# Mutating an antibody against a ParB/Sulfiredoxin domain

The target is a ParB/Sulfiredoxin domain-containing protein from a Betaproteobacteria bacterium.

Target sequence: MRLERIRCTDISPDPRGGRYQSQQSDALADSIRLHGVLRPVLLRASSDGYVIVHGERRWRAAQSLGLEAIPALIVQDFPRSA

Starting antibody Fv, numbered sequentially along each chain: VH: EVQLQESGPSLVKPSQTLSLTCSVTGDSVTTGYWNWIRKFPGNKLEYMGYINTVGRTFYNPSLESRISITRDTSKNQYYLQLNSVTTEDTATYFCARDDYNTNRQYWGQGTTLTVSS VL: QAVVTQESALTTSPGETVTLTCRSSTGAVTIGHPANWVQEKPDHLFTGLIGGTSNRYPGVPARFSGSLIGDKAALTITGAQTEDEAIYFCALRYGKLRVFGGGTKLTVL

A model of the two together, with the target as the first chain:
Amino acid sequence: MRLERIRCTDISPDPRGGRYQSQQSDALADSIRLHGVLRPVLLRASSDGYVIVHGERRWRAAQSLGLEAIPALIVQDFPRSA
Amino acid sequence: EVQLQESGPSLVKPSQTLSLTCSVTGDSVTTGYWNWIRKFPGNKLEYMGYINTVGRTFYNPSLESRISITRDTSKNQYYLQLNSVTTEDTATYFCARDDYNTNRQYWGQGTTLTVSS
Amino acid sequence: QAVVTQESALTTSPGETVTLTCRSSTGAVTIGHPANWVQEKPDHLFTGLIGGTSNRYPGVPARFSGSLIGDKAALTITGAQTEDEAIYFCALRYGKLRVFGGGTKLTVL
């Protein structure tokens, strides 16, 4: 597990996860505007780049606010029954 | 201090492949975003692509059929390969790093490559 | 493909405030198109100034600032100095792609 700042454009939603519903929070957006993303998102590295595991609202808010990169904890996903 | 240095031939013939090396000192090529950028005669800059921290690449769509960016972590180098060159590929080529962990950007000195018969 | 446009040349004097702009052919430059400003001095000496539209890189003098002004990205030099005479390029990001403008030659007389 590795802490690193990753470009928002390199991150993808989890294709196997639940349906994402966009919610705008003025408080979250204001906090990100003033301080950036303070708590790292959780990503898994895959063949296609980085997939969001945790923190999708922070990632989407950061992207809409024009932050180029966000702090992330990166884990390697193991192949299932491969 | 982090330093980047381009190297490679100064002359390549049309239809050949150009190959350039960026040698990195002061930090690992496995951290940050590692770019290739070129400056044409007439002072136009073109972004060519990057290799990221886990070795994934992105290429400018205008070059996608011809470009390859790779790295060698044991030599702390990353590379540009551009196939099937024409005189329109004559430019000064730069390697550059974006490091979002330290909020820094580094540029090499550039190396001029001419495509000519 | 998007075209990024900058003033070709600007002239200022020491101590004055000058603003360079960076416009997108696709419409207004927004926070979704992060701007990167770089300075070029003779012999291909490139130095990054600003990333992410407004984030000044360490060691860059505080007189340099980046922002959005109207529908453009902007680099403002507050209290220009003679050593600021250079060519300034902006690049806007569209997803993973950077697109550079044509550069602005700044003269400080």
């Amino acid at each position: 597990m590795r802490l690193e700042r990753i470009r928002c454009t390199d991150i993808s939603p989890d294709p196997r996860g639940g349906r994402y519903q966009s919610q705008q929070s003025d408080a979250l957006a204001d906090s990100i505007r003033l301080h950036g993303v303070l708590r790292p998102v959780l990503l898994r590295a895959s063949s296609d780049g980085y997939v969001i595991v945790h923190g999708e609202r922070r990632w989407r808010a950061a992207q809409s606010l024009g932050l180029e990169a966000i702090p992330a904890l990166i884990v390697q996903d193991f192949p299932r029954s491969a | 201090e982090v330093q980047l240095q381009e190297s490679g031939p100064s002359l390549v013939k049309p239809s050949q492949t150009l190959s350039l090396t960026c040698s990195v000192t002061g930090d690992s090529v496995t951290t940050g975003y590692w770019n290739w950028i070129r400056k044409f005669p007439g002072n136009k800059l073109e972004y060519m692509g990057y290799i990221n921290t886990v070795g994934r690449t992105f290429y400018n769509p205008s070059l996608e059929s011809r470009i390859s960016i790779t790295r060698d972590t044991s030599k702390n180098q990353y590379y540009l390969q551009l196939n099937s060159v024409t005189t329109e590929d004559t430019a000064t080529y730069f390697c550059a790093r974006d490091d979002y962990n330290t909020n820094r950007q580094y540029w090499g000195q550039g190396t001029t490559l001419t495509v000519s018969s | 493909q998007a075209v990024v446009t900058q003033e070709s040349a600007l002239t200022t004097s020491p101590g004055e405030t000058v603003t360079l702009t960076c416009r997108s052919s696709t419409g207004a430059v927004t926070i979704g198109h992060p701007a990167n400003w770089v300075q070029e001095k003779p012999d291909h000496l490139f130095t990054g100034l600003i990333g992410g539209t407004s984030n000044r890189y360490p060691g860059v003098p505080a007189r340099f600032s980046g922002s959005l002004i109207g529908d453009k990205a902007a680099l403002t030099i507050t209290g220009a100095q003679t050593e600021d005479e250079a060519i300034y390029f902006c690049a806007l990001r569209y997803g993973k792609l950077r697109v550079f403008g044509g550069g602005t030659k700044l003269t400080v007389l």

All structures and outcomes here are computed predictions, not measurements.

## Round 1

Heavy Y33F and Y50T alter tyrosines that both hydrogen-bond to target D10; heavy Y33 also lies against target R7 and bonds to its backbone. The predicted effect is weaker binding. The variant cannot be placed reliably, so lost bonding to D10 is only a possible cause.

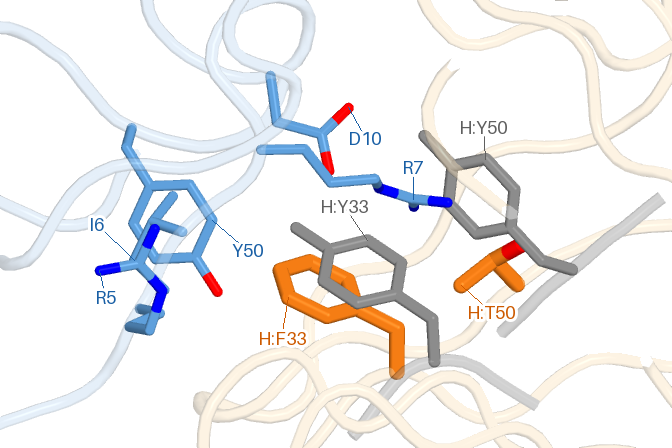
Heavy Y33F and Y50T near target R7 and D10, with old side chains gray, new ones orange and target residues blue. The close-ups each come from a single predicted structure, whose polar contacts are dashed; the discussion ignores those that don't recur across predictions.

## Round 2

Heavy T31 grazes target R2 and E4, and light G95 grazes target T9. They are mutated together, heavy T31E and light G95L, and the predicted outcome is a decline. With no dependable model of the complex, the cause stays open.

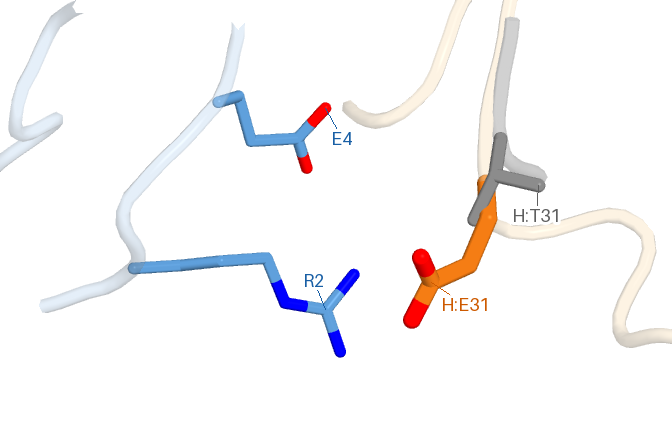
Heavy T31E beside target R2 and E4.

## Round 3

Heavy Y33G removes the side chain that meets target R7 and D10. The expected effect on affinity is detrimental. The pose is uncertain, but glycine presumably leaves a gap where the ring lay.

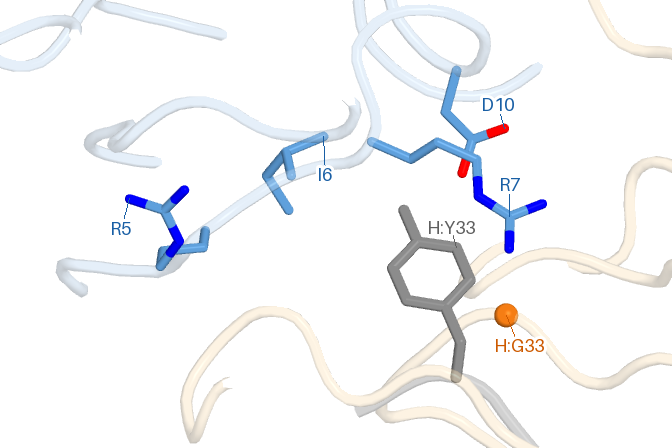
Heavy Y33G with target R5, I6, R7 and D10.

## Round 4

Heavy T53S trims a residue that hydrogen-bonds to target E4 and Y50, while light R98W replaces a positive charge near target R7. Relative to the parent, this variant is predicted to bind far better. Serine keeps those bonds, and tryptophan just brushes target R7 and E68. Relief of charge repulsion is a plausible reason, though neither mutation is tested alone. Both carry forward.

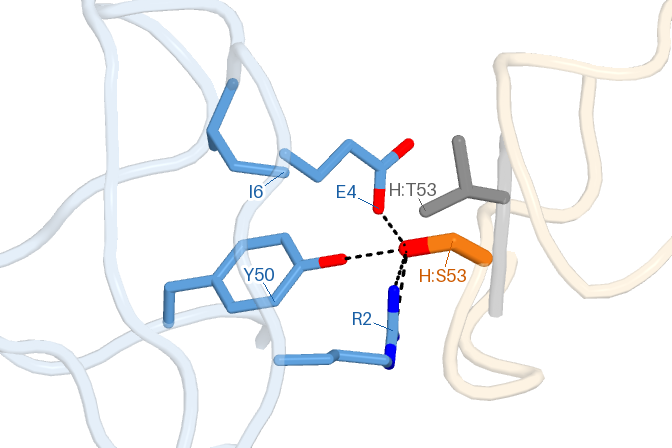
Heavy T53S with target E4 and Y50.

## Round 5

Heavy Y100Q replaces a tyrosine that rests against target R7, E68 and A69 and hydrogen-bonds to R7 and E68. It makes the predicted interaction much weaker. No trustworthy pose emerges; glutamine can hydrogen-bond, but probably cannot replace the ring's broad surface.

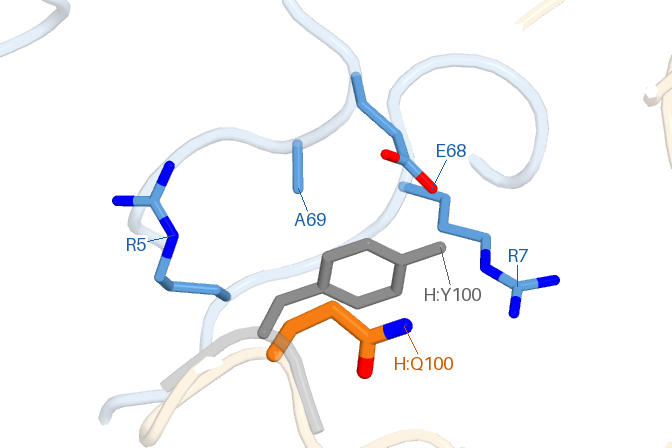
Heavy Y100Q among target R5, R7, E68 and A69.

## Round 6

Heavy N52D and light K96R change residues touching target Y50 and T9, respectively. Binding is expected to weaken. The aspartate bonds to target Y50 and the arginine to the target D48 backbone, but heavy Y50 loses its bond to target D10. A new negative charge near D10 may be unwelcome.

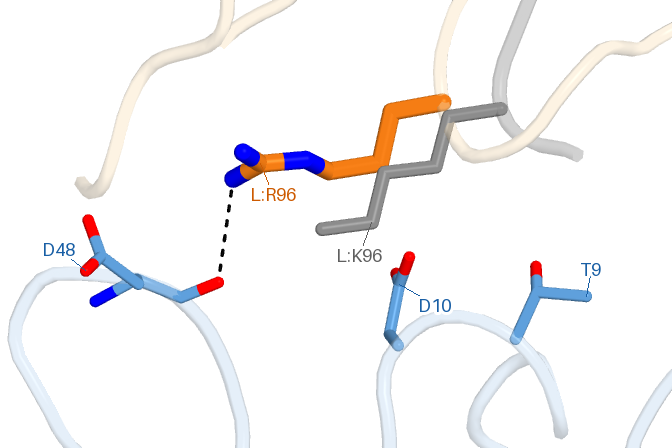
Light K96R with target T9, D10 and D48.

## Round 7

Heavy V54 sits against target A45 and Y50. The mutation is V54I, and the predicted outcome is a large improvement. Isoleucine keeps those contacts and reaches target G49, while heavy T30 gains a backbone bond to target R2. The extra carbon seems to fill this largely nonpolar patch better. This becomes the parent.

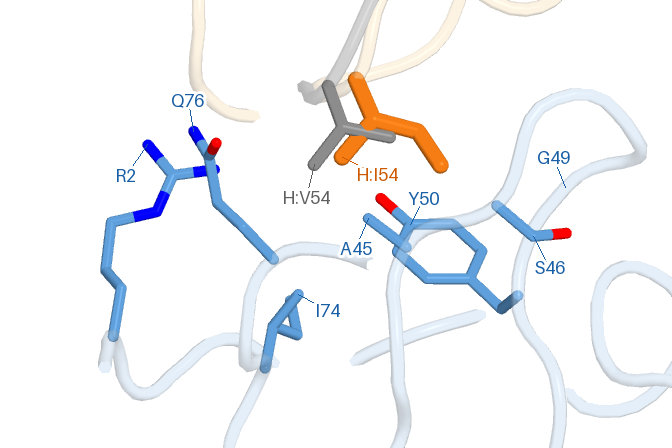
Heavy V54I against target A45, G49 and Y50.

## Round 8

Heavy G32 bonds through its backbone to target E4, and heavy N52 bonds to target D10 and touches target Y50. The expected effect of G32S with N52F is detrimental. Both bonds disappear. Phenylalanine contacts target I6, D10 and Y50, but heavy I54 leaves target A45 and G49, suggesting that added bulk displaces the loop.

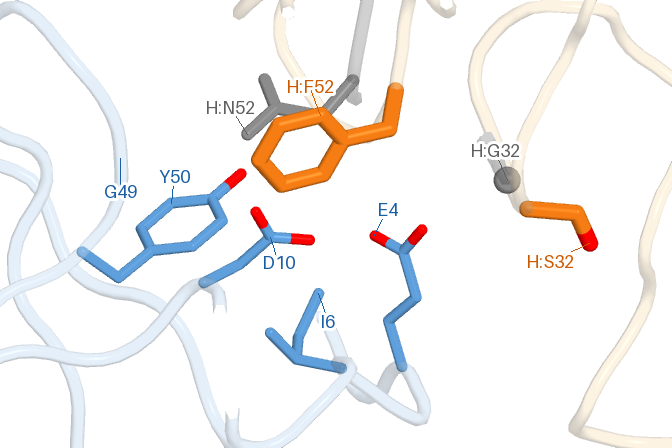
Heavy N52F and G32S near target E4, I6, D10 and Y50.

## Round 9

Heavy R56Q alters an arginine bonded to the backbone of target S46 and S47. Light R93F replaces one that lies near target R7, bonds to T9 and forms a salt bridge with E68. The variant is predicted to bind worse than the parent. Glutamine bonds to the target D48 backbone instead, and phenylalanine contacts target R7 and E68 without any charge pairing, which may be the costlier change.

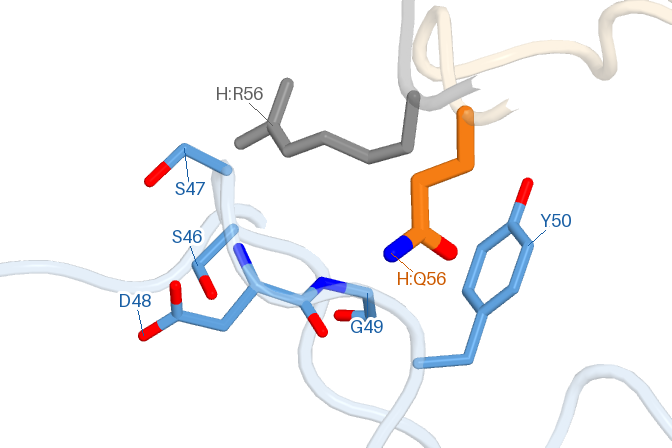
Heavy R56Q beside target S46 through Y50.

## Round 10

Light K96L changes a lysine resting on target T9. It makes the modelled interaction much weaker. Leucine still touches T9, while heavy R56 loosens its hold on target S46 and S47. These contacts hardly explain so large a drop; positive charge near target D10 may matter.

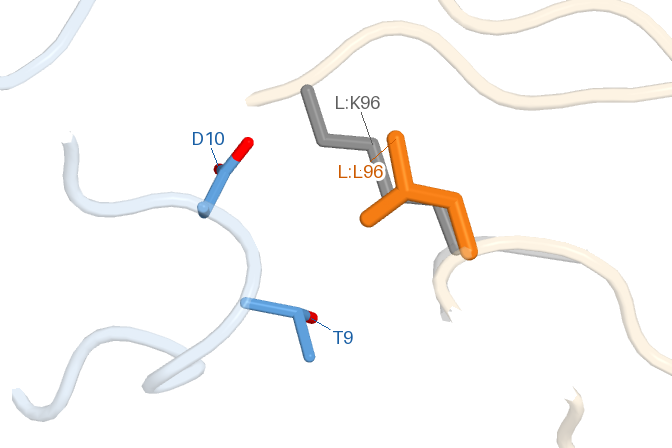
Light K96L near target T9 and D10.

## Round 11

Heavy G32S, at the backbone bond to target E4, is paired with light P34Q, where proline only skims target E68. The predicted result is weaker binding. The E4 bond survives and glutamine contacts E68, but light R93 loses its salt bridge there. Glutamine may be crowding it out, although the serine could also contribute.

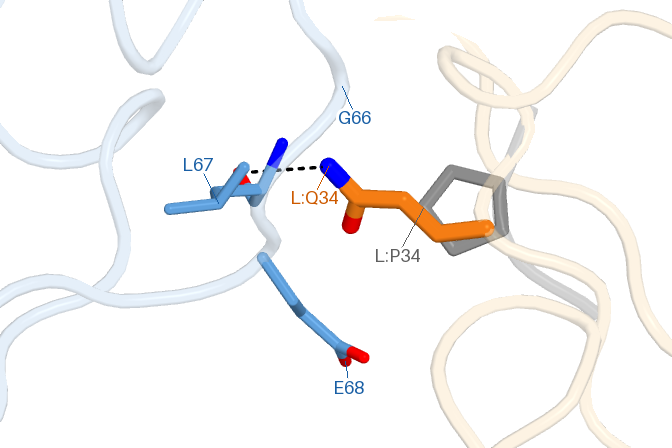
Light P34Q beside target G66, L67 and E68.

## Round 12

Heavy R56T shortens the arginine reaching target S46, S47 and G49, and light P34F enlarges the proline skimming target E68. The predicted outcome is an improvement. Threonine keeps only the G49 contact, while phenylalanine lies against target L67 and E68, with the light R93 salt bridge intact. The added surface may outweigh the lost backbone bonds. Both mutations join the parent.

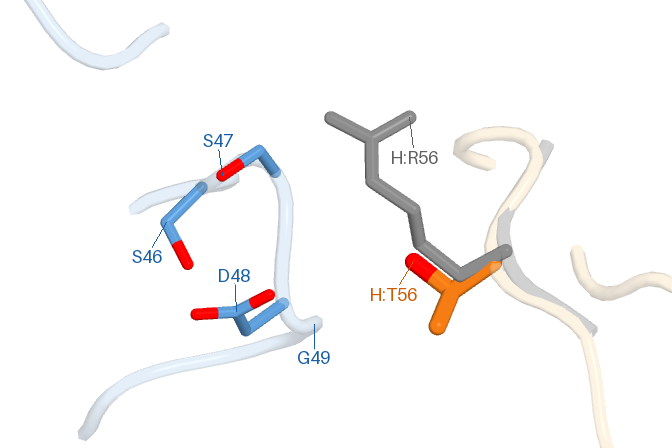
Heavy R56T beside target S46 through G49.

## Round 13

Heavy Y33T and Y100K replace the tyrosines that contact and hydrogen-bond to target R7. The expected effect on affinity is strongly detrimental. The complex cannot be modelled with confidence, but both rings are gone, and lysine would put a like charge near target R5 and R7.

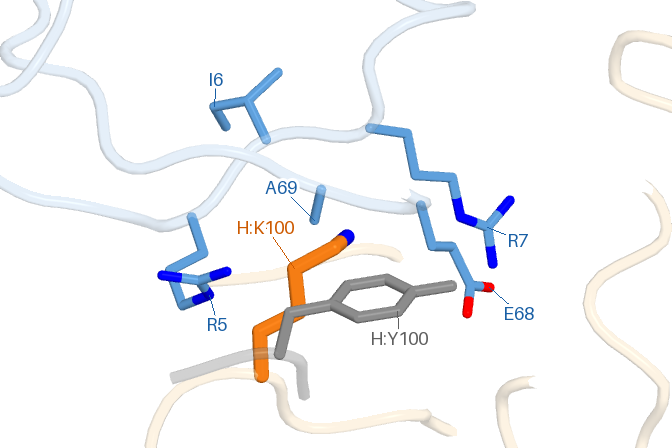
Heavy Y100K, laid onto the parent's pose, with target R5, R7, E68 and A69.

## Round 14

Heavy Y33F removes the hydroxyl serving target R7 and D10, and light R93K changes the salt-bridge partner of target E68. This variant is predicted to bind far worse than the parent. Phenylalanine keeps its contacts without the hydrogen bonds. Lysine still bonds to target T9 and stays near R7 but loses E68, apparently keeping the repulsion without the compensation.

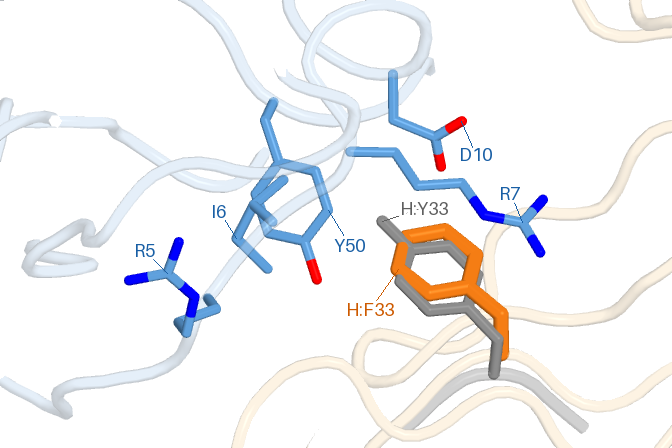
Heavy Y33F with target R7 and D10.

## Round 15

Heavy S53 hydrogen-bonds to target E4 and Y50, and heavy I54 covers target A45, G49 and Y50. Together, S53D and I54Y make the predicted interaction much weaker. Aspartate loses those bonds and faces the like charge of E4, and heavy G32 lets go of E4 too. Tyrosine extends to target R2, I74 and Q76 but leaves G49. Repulsion and excess bulk are both plausible causes.

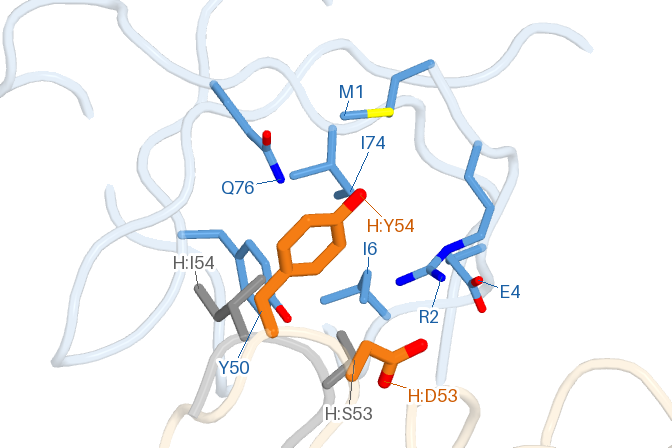
Heavy I54Y and S53D near target R2, E4, Y50, I74 and Q76.

## Round 16

Heavy Y33F, at target R7 and D10, now comes with light I31F, where isoleucine touches target G66. Binding is expected to be neither stronger nor weaker, so the parent stays. Heavy F33 again contacts R7 and D10 without bonding, and light F31 only grazes G66. The hydroxyl thus looks dispensable, casting suspicion on the accompanying mutations in rounds 1 and 14.

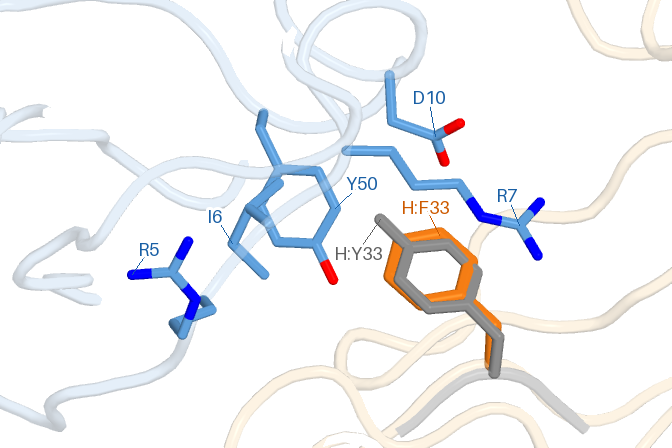
Heavy Y33F against target R7 and D10.

## Round 17

Heavy I54F enlarges the residue on target A45, G49 and Y50, and heavy Y100F removes the hydroxyl bonded to target R7 and E68. The predicted outcome is a steep decline. Heavy F100 keeps its contacts but not the bonds, while heavy F54 trades target G49 for R2 and I74, much as tyrosine did. Either change could be responsible.

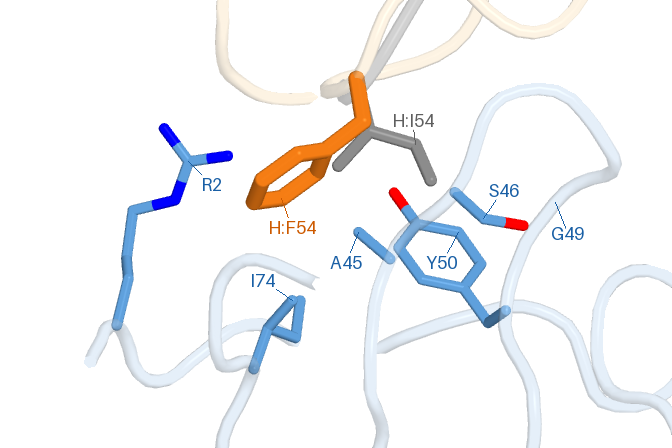
Heavy I54F with target R2, A45, G49, Y50 and I74.

## Round 18

Heavy R104S changes a residue with no stable target contact, and light K96R changes the lysine on target T9. No effect on affinity is expected, and the parent stays. Serine makes no stable contact either, and arginine still touches T9. This fits a preference for positive charge at light 96 and points to heavy N52D as the likelier problem in round 6.

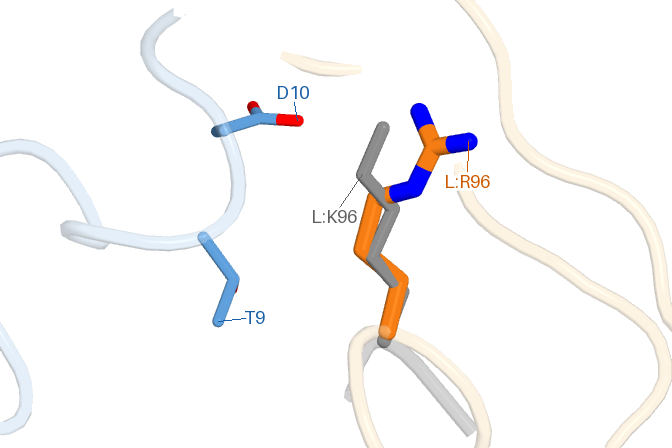
Light K96R near target T9 and D10.

## The best design

The best design comes from round 12 and carries heavy T53S, V54I and R56T with light P34F and R98W. It has a confidently modelled interface and is predicted to bind far better than the start.

Final sequence: VH: EVQLQESGPSLVKPSQTLSLTCSVTGDSVTTGYWNWIRKFPGNKLEYMGYINSIGTTFYNPSLESRISITRDTSKNQYYLQLNSVTTEDTATYFCARDDYNTNRQYWGQGTTLTVSS VL: QAVVTQESALTTSPGETVTLTCRSSTGAVTIGHFANWVQEKPDHLFTGLIGGTSNRYPGVPARFSGSLIGDKAALTITGAQTEDEAIYFCALRYGKLWVFGGGTKLTVL

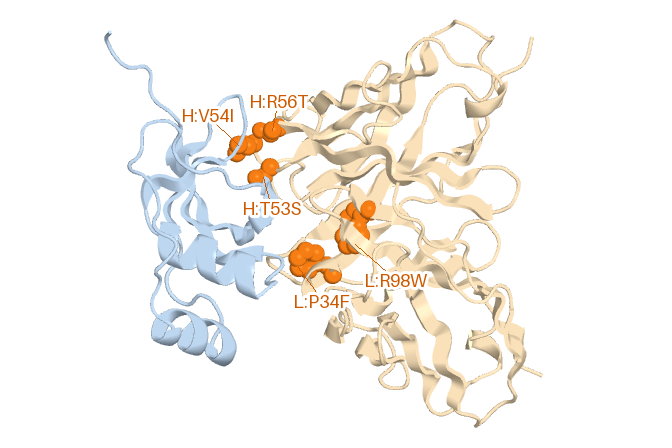
The final complex, target pale blue and binder pale orange, with side chains that differ from the start as orange spheres.

## What this target wants

The predictions favor an interface built around target R7, with aromatic rings at heavy 33 and 100 and a salt bridge from heavy D98. Phenylalanine can apparently serve at heavy 33, whereas tyrosine is the safer choice at heavy 100. Heavy Y50 and N52 supply neutral hydrogen-bond donors for target D10.

On the light chain, the predictions favor arginine at 93, paired with target E68, and lysine or arginine at 96, by target T9. Phenylalanine at light 34, against target L67 and E68, and an uncharged residue at light 98 also look useful, though each arrives with a second mutation.

The clearest single predicted gain is isoleucine at heavy 54, a medium-sized aliphatic side chain for target A45, G49 and Y50. A small hydroxyl side chain at heavy 53 suits target E4, and threonine suffices at heavy 56.

The predictions argue against losing the rings at heavy 33 and 100, or putting leucine at light 96. On the less certain evidence of paired mutations, they also disfavor acids at heavy 52 and 53, aromatics at heavy 52 and 54, serine at heavy 32, and anything that breaks the salt bridge to target E68.